The target is NADH dehydrogenase subunit E from Roseobacteraceae.

Target sequence: MKRMMAAASAGLVLTLGACIAPPEGVNPEDVQEYKLAAASIGCEMATEADFQPVELQAGLTREQSTGITSYLLSKGEAERLPGGGVKLTTGACS

Starting antibody Fv, with heavy (HC) and light (LC) chains each numbered sequentially: VH: QITLKESGPTLVKPTQTLTLTCTFSGFPRLNEQTAMSWIRQPPGKALEWLASIDHKDEKYYNPSLKSRLTVTKDTSKNQVVLTMTNMDPVDTATYYCARLTRNIVVYWGQGTLVTVSS VL: DIQMTQSPSSLSTSVGDRVTITCRASQDIDDDLAWYQQKPGKAPKLLIYDASKLFSGVASRFSGSGSGTDFTFTISSLQPEDVATYFCQQTDEYPLTFGQGTKLEIK

Predicted starting complex, target first:
Amino acid sequence: MKRMMAAASAGLVLTLGACIAPPEGVNPEDVQEYKLAAASIGCEMATEADFQPVELQAGLTREQSTGITSYLLSKGEAERLPGGGVKLTTGACS
Amino acid sequence: QITLKESGPTLVKPTQTLTLTCTFSGFPRLNEQTAMSWIRQPPGKALEWLASIDHKDEKYYNPSLKSRLTVTKDTSKNQVVLTMTNMDPVDTATYYCARLTRNIVVYWGQGTLVTVSS
Amino acid sequence: DIQMTQSPSSLSTSVGDRVTITCRASQDIDDDLAWYQQKPGKAPKLLIYDASKLFSGVASRFSGSGSGTDFTFTISSLQPEDVATYFCQQTDEYPLTFGQGTKLEIK
């Protein structure tokens, strides 16, 4: 067995995460605000301290922020950074 | 680009009712963490919170002014409206529209000076 | 209502000096405190939230500390552009309340 991103064994990795809707309690406008807030700090959130002002600007909890990050990664609108953070690659960040 | 802009009269007479409109863009709606507020500042004096309205249209008022204040929201127009009755020269102030996250004022409008005099 | 008492009311000091402003809440507000800067003729802007967290775009010479009832705002090395009035605000409960402000000037 292996881990996933994924959770591999059943129905293949990419199918599972790729189509997921945004987290519960998050709507398309929250995702848009998240993207705008990330752009305002340079599109990269390498550490927890980088997420804090994004969450404050967009009015999001850490749980919602994490879920939006996962959602954008699954859509190819964000990339992982080598050190463990993320960089948005769409909209004002492209 | 989140923007907030106050509009309304800049001169009112004592006893008149003030109506101010805040038009906002860049965040088309509120959520459970956010609210719109009105805050005023008399010239050279401290900031005073007046009212807030949240995503469920729950309204909160400064108790010292509650009988004079009404705040409403029209989400379809991206507007928040403050009404303050029975204006007096001591109410002369700059009035700010604001967007709050967890009661923290994250975004301020430019402010509009309202002068109350005969 | 929570009263916010800010001191000093005004302060005049030199470029490069360390500036300290205090804010006291009339009851325990945990870390529910924000600091704002207001330059003449302008709207305030957020500097510090949750007592010690630096908002985006704010220079690292600004900092905040404290919890409960006693809070401190610090500028480690005063710059000419820091001439402004500084306010604290409790974010714990309605009615939201602000300190009376500290007017900072350069000698």

All structures and outcomes here are computed predictions, judged at the binding interface rather than measured.

## Candidate 1

What happens with HC Q to R at position 33, T to M at 34 and T to V at 101, plus LC D to E at 92? The modelled interaction gets much weaker, and the starting design remains the template, the best so far.

HC T101 touches target L56 and hydrogen-bonds to its backbone. Valine's lack of a hydroxyl may matter, but the candidate cannot be placed reliably, and no mutation can be blamed alone.

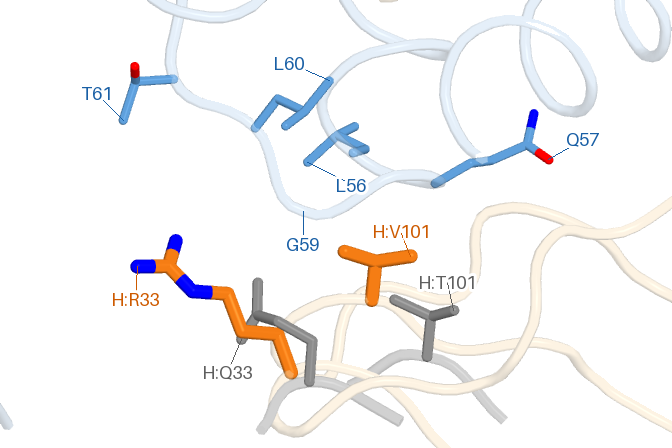
HC Q to R at 33 and T to V at 101, old side chains gray and new orange, with target L56, Q57 and G59 in blue. The close-ups each come from a single predicted structure, whose polar contacts are dashed; only those that persist from model to model count as bonds in the text.

## Candidate 2

How does a charge reversal fare, HC R to D at position 102? It is predicted to be harmful. Arginine grazes target L56, whereas aspartate makes no lasting contact. So faint a loss suggests that charge or loop shape also contributes.

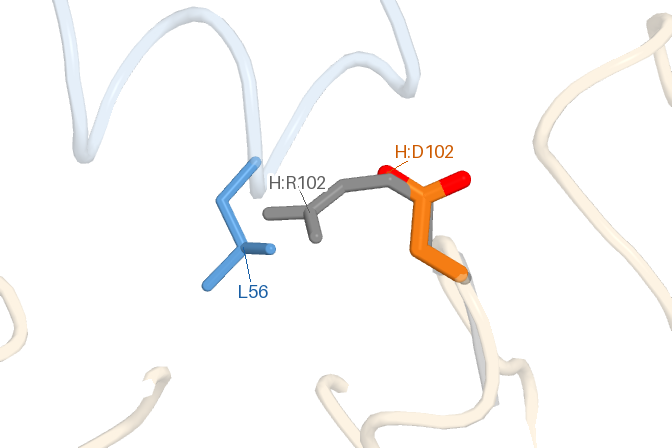
HC R to D at 102, with target L56.

## Candidate 3

What about HC T to Q at position 34? The modelled interaction gets stronger, and this becomes the template.

Threonine only brushes target G59. Glutamine rests against it and hydrogen-bonds to the target A58 backbone, probably thanks to its longer reach. HC N31 gains contacts with both residues, while HC Y107 loses its hold on target Q57.

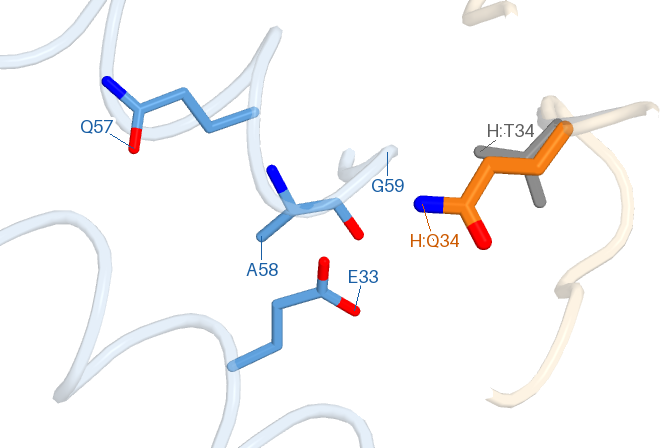
HC T to Q at 34, with target E33, Q57, A58 and G59.

## Candidate 4

What does HC F to L at position 27 do? It weakens the modelled interaction.

Phenylalanine has no stable contact here, and leucine just reaches target E33. HC Q34 gains hydrogen bonds, but HC R99 loses its bond to the target Q57 backbone. The ring may support the binding loops indirectly.

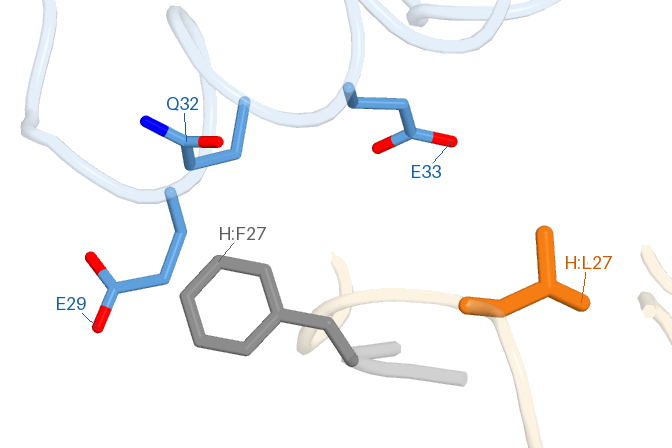
HC F to L at 27, with target E29, Q32 and E33.

## Candidate 5

How do HC Q to I at position 34 and K to D at 56 fare together? The pair is predicted to be harmful.

Isoleucine still touches target G59 but lacks glutamine's bond to the target A58 backbone, a plausible cost despite a new salt bridge from HC R29 to target D30. HC position 56 stays out of contact, though its charge reversal could contribute.

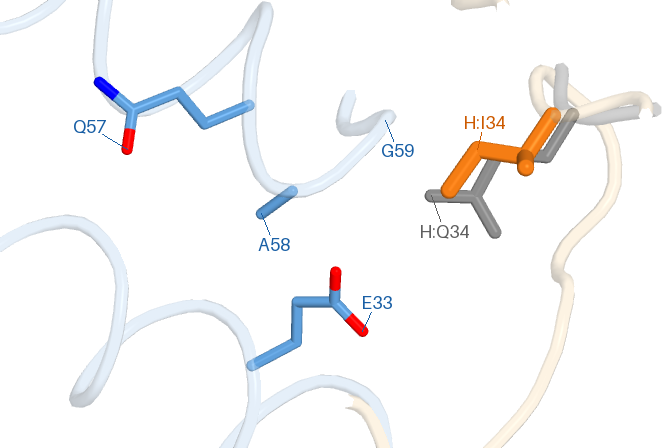
HC Q to I at 34, with target E33, Q57, A58 and G59.

## Candidate 6

What follows from HC T to V at position 101 and V to D at 106? The modelled interaction becomes far weaker, with no dependable placement.

In the template, both residues lie against target L56, and HC V106 also meets target Q57. Removing threonine's hydroxyl and putting a charge beside a leucine could each be costly.

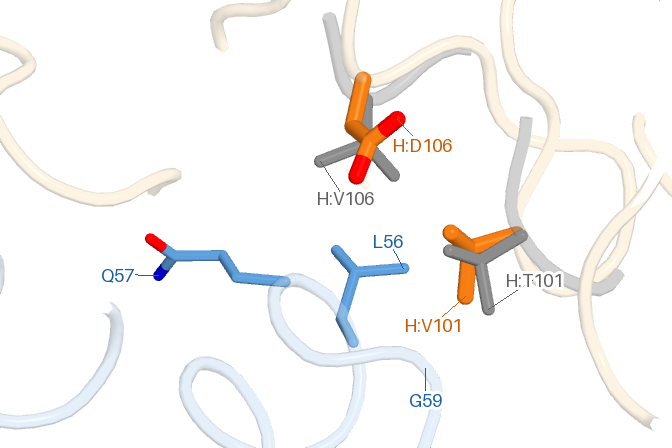
HC T to V at 101 and V to D at 106, with target L56, Q57 and G59.

## Candidate 7

And HC Q to S at position 33 with Y to H at 107? Together they are predicted to be helpful, and both enter the template.

Serine has less contact with target G59, while histidine settles against target Q57, which tyrosine only skimmed. HC P28 gains contact with target Q32 and E33, and HC R29 forms a salt bridge with target D30. Smaller side chains may let the loops seat better.

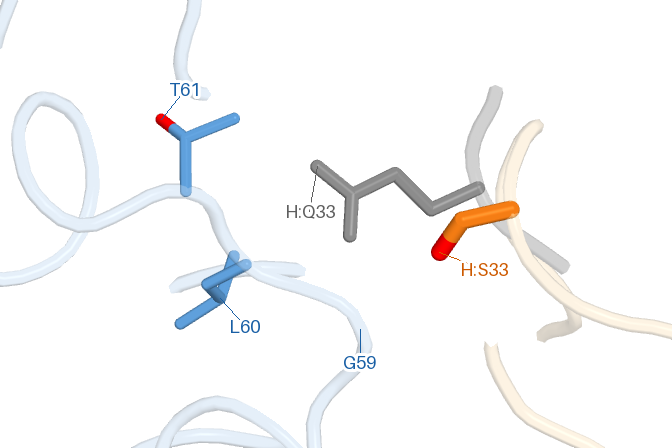
HC Q to S at 33, with target G59, L60 and T61.

## Candidate 8

What comes of LC S to D at position 52? It is predicted to be harmless, and the template stays. Neither residue engages the target, which probably explains the tolerance.

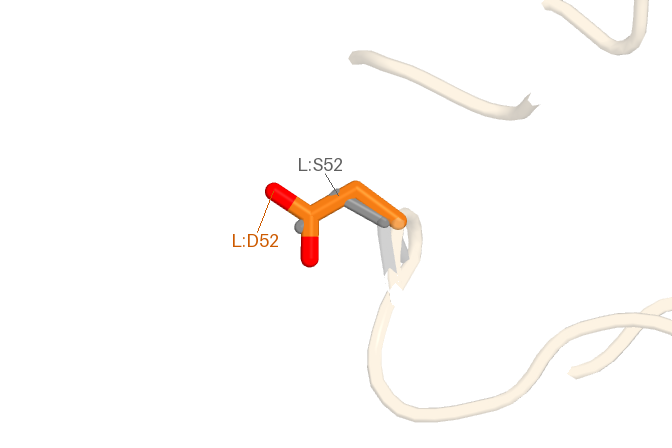
LC S to D at 52, with no target residue close enough to draw.

## Candidate 9

How does HC R to H at position 99 turn out? The modelled interaction gets much weaker, and the binding position becomes uncertain.

Arginine forms a salt bridge with target E33 and a hydrogen bond to the target Q57 backbone. Histidine, shorter and mostly neutral, is unlikely to supply both.

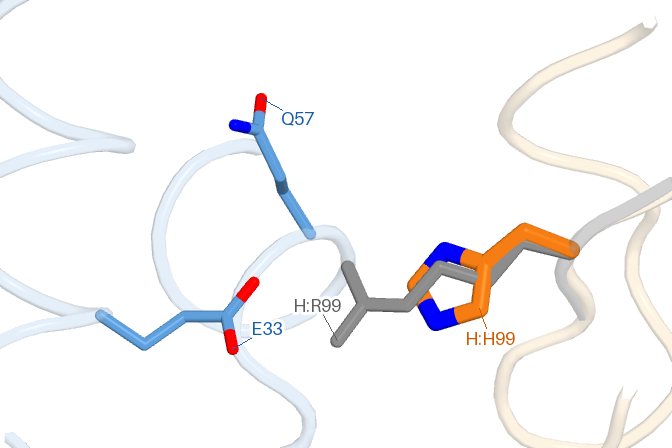
HC R to H at 99, overlaid on the template's pose, with target E33 and Q57.

## Candidate 10

What about HC F to M at position 27? This mutation is predicted to be harmful.

Phenylalanine now lightly touches target E33 and L36, and methionine does not. Contacts of HC P28 with target Q32 and LC S56 with target I41 also vanish. As with leucine, hydrophobicity alone seems not to replace the ring.

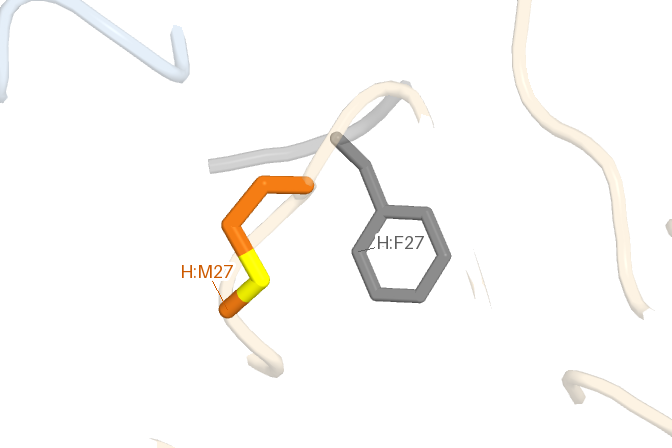
HC F to M at 27, the template overlaid on the new pose, with no target residue close enough to draw.

## Candidate 11

What do HC Q to L at position 34 and H to Y at 107 bring? They make the modelled interaction far weaker.

Leucine keeps contact with target G59 but loses glutamine's backbone hydrogen bond, which in this template goes to target Q57. Tyrosine scarcely reaches that residue. The binder shifts, and HC P28 leaves target Q32 and E33. Either mutation could contribute.

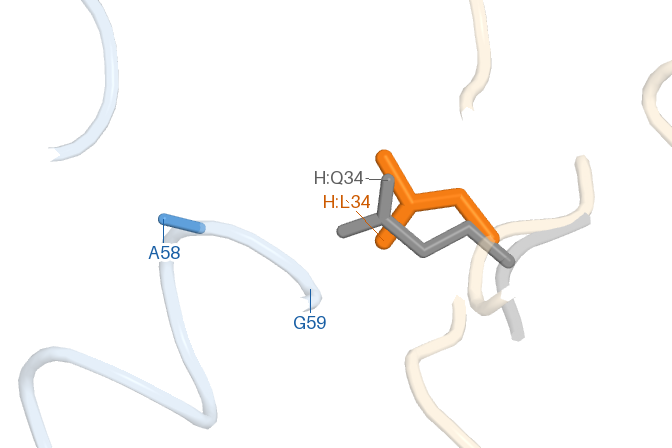
HC Q to L at 34, the template overlaid on the new pose, with target A58 and G59.

## Candidate 12

What does HC H to Y at position 55 do? The modelled interaction is about unchanged, so the template stays. Neither ring holds a target contact, and losing the contact between LC S56 and target I41 appears to cost little.

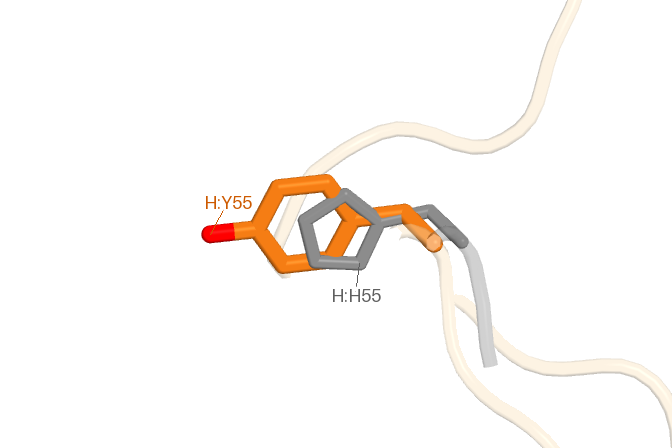
HC H to Y at 55, with no target residue close enough to draw.

## Candidate 13

How does HC V to P at position 105 fare alongside LC S to D at 52, L to F at 54 and D to E at 92? The modelled interaction gets stronger, and all four join the template.

Only LC position 54 touches the target, grazing P53 before and after. HC R29 gains contact with target E33, while HC I104 leaves target L56 and LC S56 leaves target I41. Proline might stiffen its loop, but the contacts neither explain the gain nor single out a mutation.

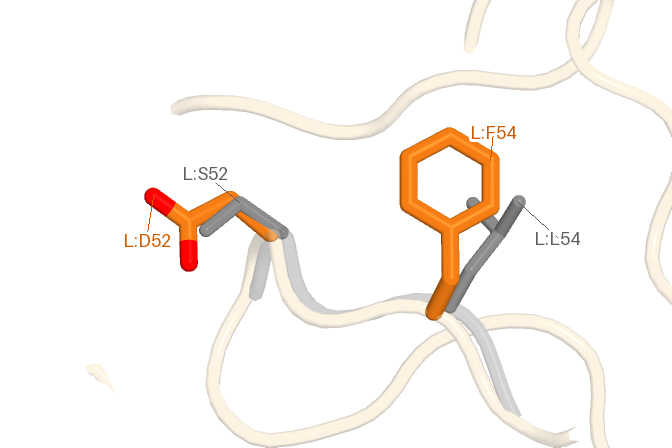
LC L to F at 54 and S to D at 52, with no target residue close enough to draw.

## Candidate 14

What happens with HC R to N at position 99? It is predicted to be very harmful.

Short, neutral asparagine loses arginine's links to target E33 and Q57. HC P28 and R29 lose contacts too, suggesting that HC R99 helps hold the neighboring loop against the target.

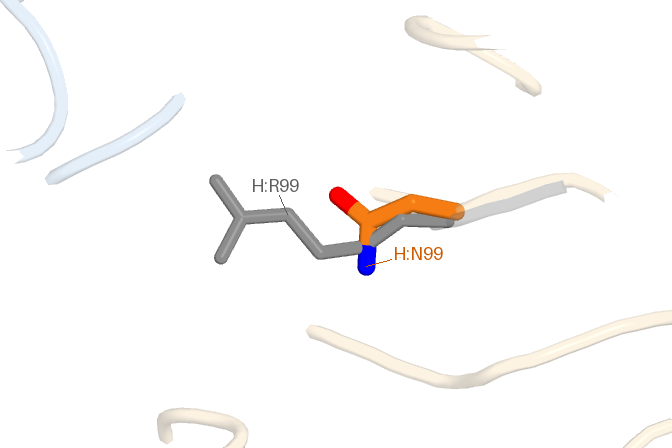
HC R to N at 99, the template overlaid on the new pose, with no target residue close enough to draw.

## Candidate 15

What if two starting residues return, through HC S to Q at position 33 and H to Y at 107? The modelled interaction gets weaker.

Glutamine makes fuller contact with target G59, and tyrosine hydrogen-bonds to target Q57 where histidine nestled. HC R29 and N31 gain polar contacts, but HC P28 loses target Q32 and E33. Added bonds apparently do not offset the altered fit.

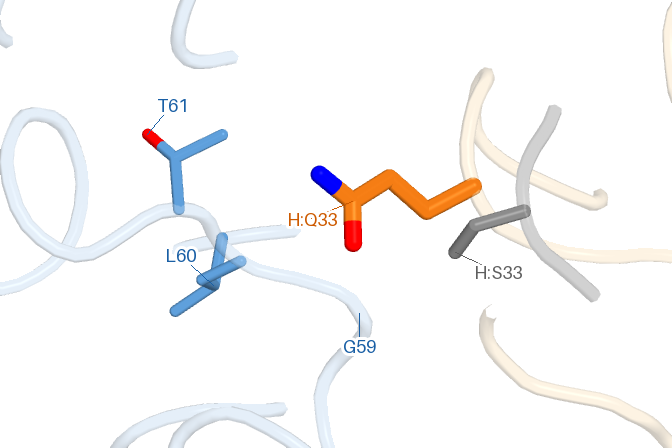
HC S to Q at 33, with target G59, L60 and T61.

## Candidate 16

And HC R to Q at position 99 with LC Y to W at 49? The combination is predicted to be severely harmful, leaving no trustworthy pose.

LC Y49 lies against target Q52 and L56 and bonds to the former's backbone, so bulkier tryptophan may fit poorly. However, losing HC R99 could suffice, given its other replacements.

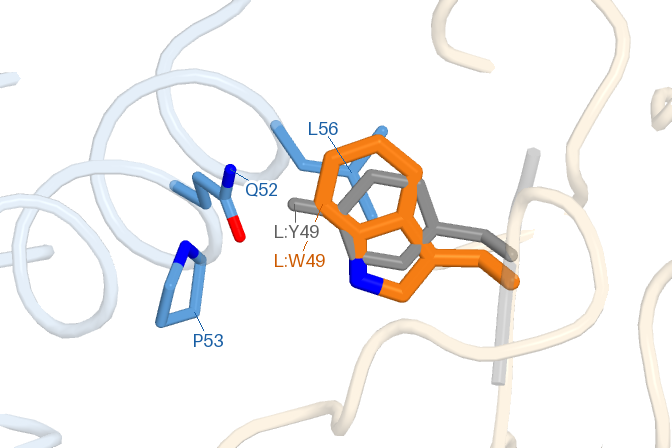
LC Y to W at 49, with target Q52, P53 and L56.

## Candidate 17

What does HC H to Y at position 107 do alone? The modelled interaction weakens.

Tyrosine keeps the contact with target Q57 and adds a hydrogen bond, and more bonds form to the target A58 and G59 backbone. Yet HC P28 and R29 lose their contacts with target E33, including a salt bridge. Histidine seems to allow better seating on that acidic helix.

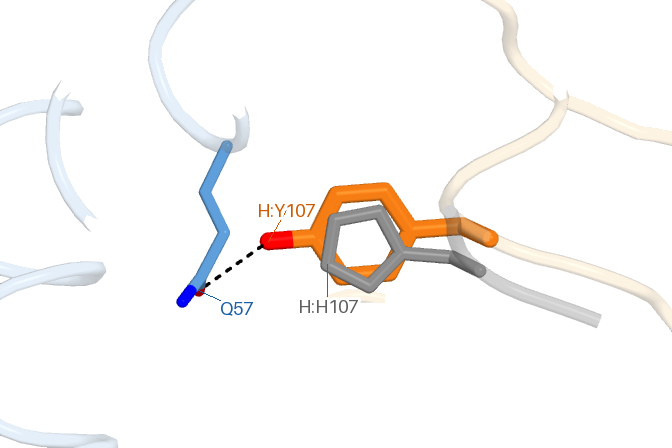
HC H to Y at 107, with target Q57.

Candidate 13 is the best overall, with a modelled interaction far stronger than the starting design's. It also carries the mutations of candidates 3 and 7.

Final sequence: VH: QITLKESGPTLVKPTQTLTLTCTFSGFPRLNESQAMSWIRQPPGKALEWLASIDHKDEKYYNPSLKSRLTVTKDTSKNQVVLTMTNMDPVDTATYYCARLTRNIPVHWGQGTLVTVSS VL: DIQMTQSPSSLSTSVGDRVTITCRASQDIDDDLAWYQQKPGKAPKLLIYDADKFFSGVASRFSGSGSGTDFTFTISSLQPEDVATYFCQQTEEYPLTFGQGTKLEIK

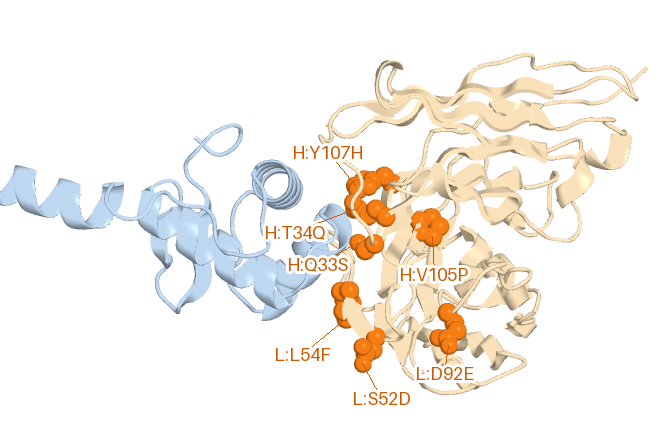
The final complex, target pale blue and binder pale orange, with side chains that differ from the start as orange spheres.

The predictions favor a binder that meets target D30 and E33 with long, positive side chains, here HC R29 and especially R99, with HC P28 against the same helix. Along the backbone of target L56 to G59, they favor hydrogen-bonding partners such as HC Q34, N31 and T101. HC V106, LC Y49 and LC F55 supply nonpolar and aromatic surface around target L56, while histidine is preferred to tyrosine at HC 107, beside target Q57.

The predictions disfavor shorter, neutral replacements for HC R99, leucine or methionine for HC F27, and aspartate for HC R102. Nonpolar residues at HC 34 or 101 and aspartate at HC 106 also look risky, though they appear only in combinations. An extra hydrogen bond is not expected to help if contact with target E33 is lost in exchange.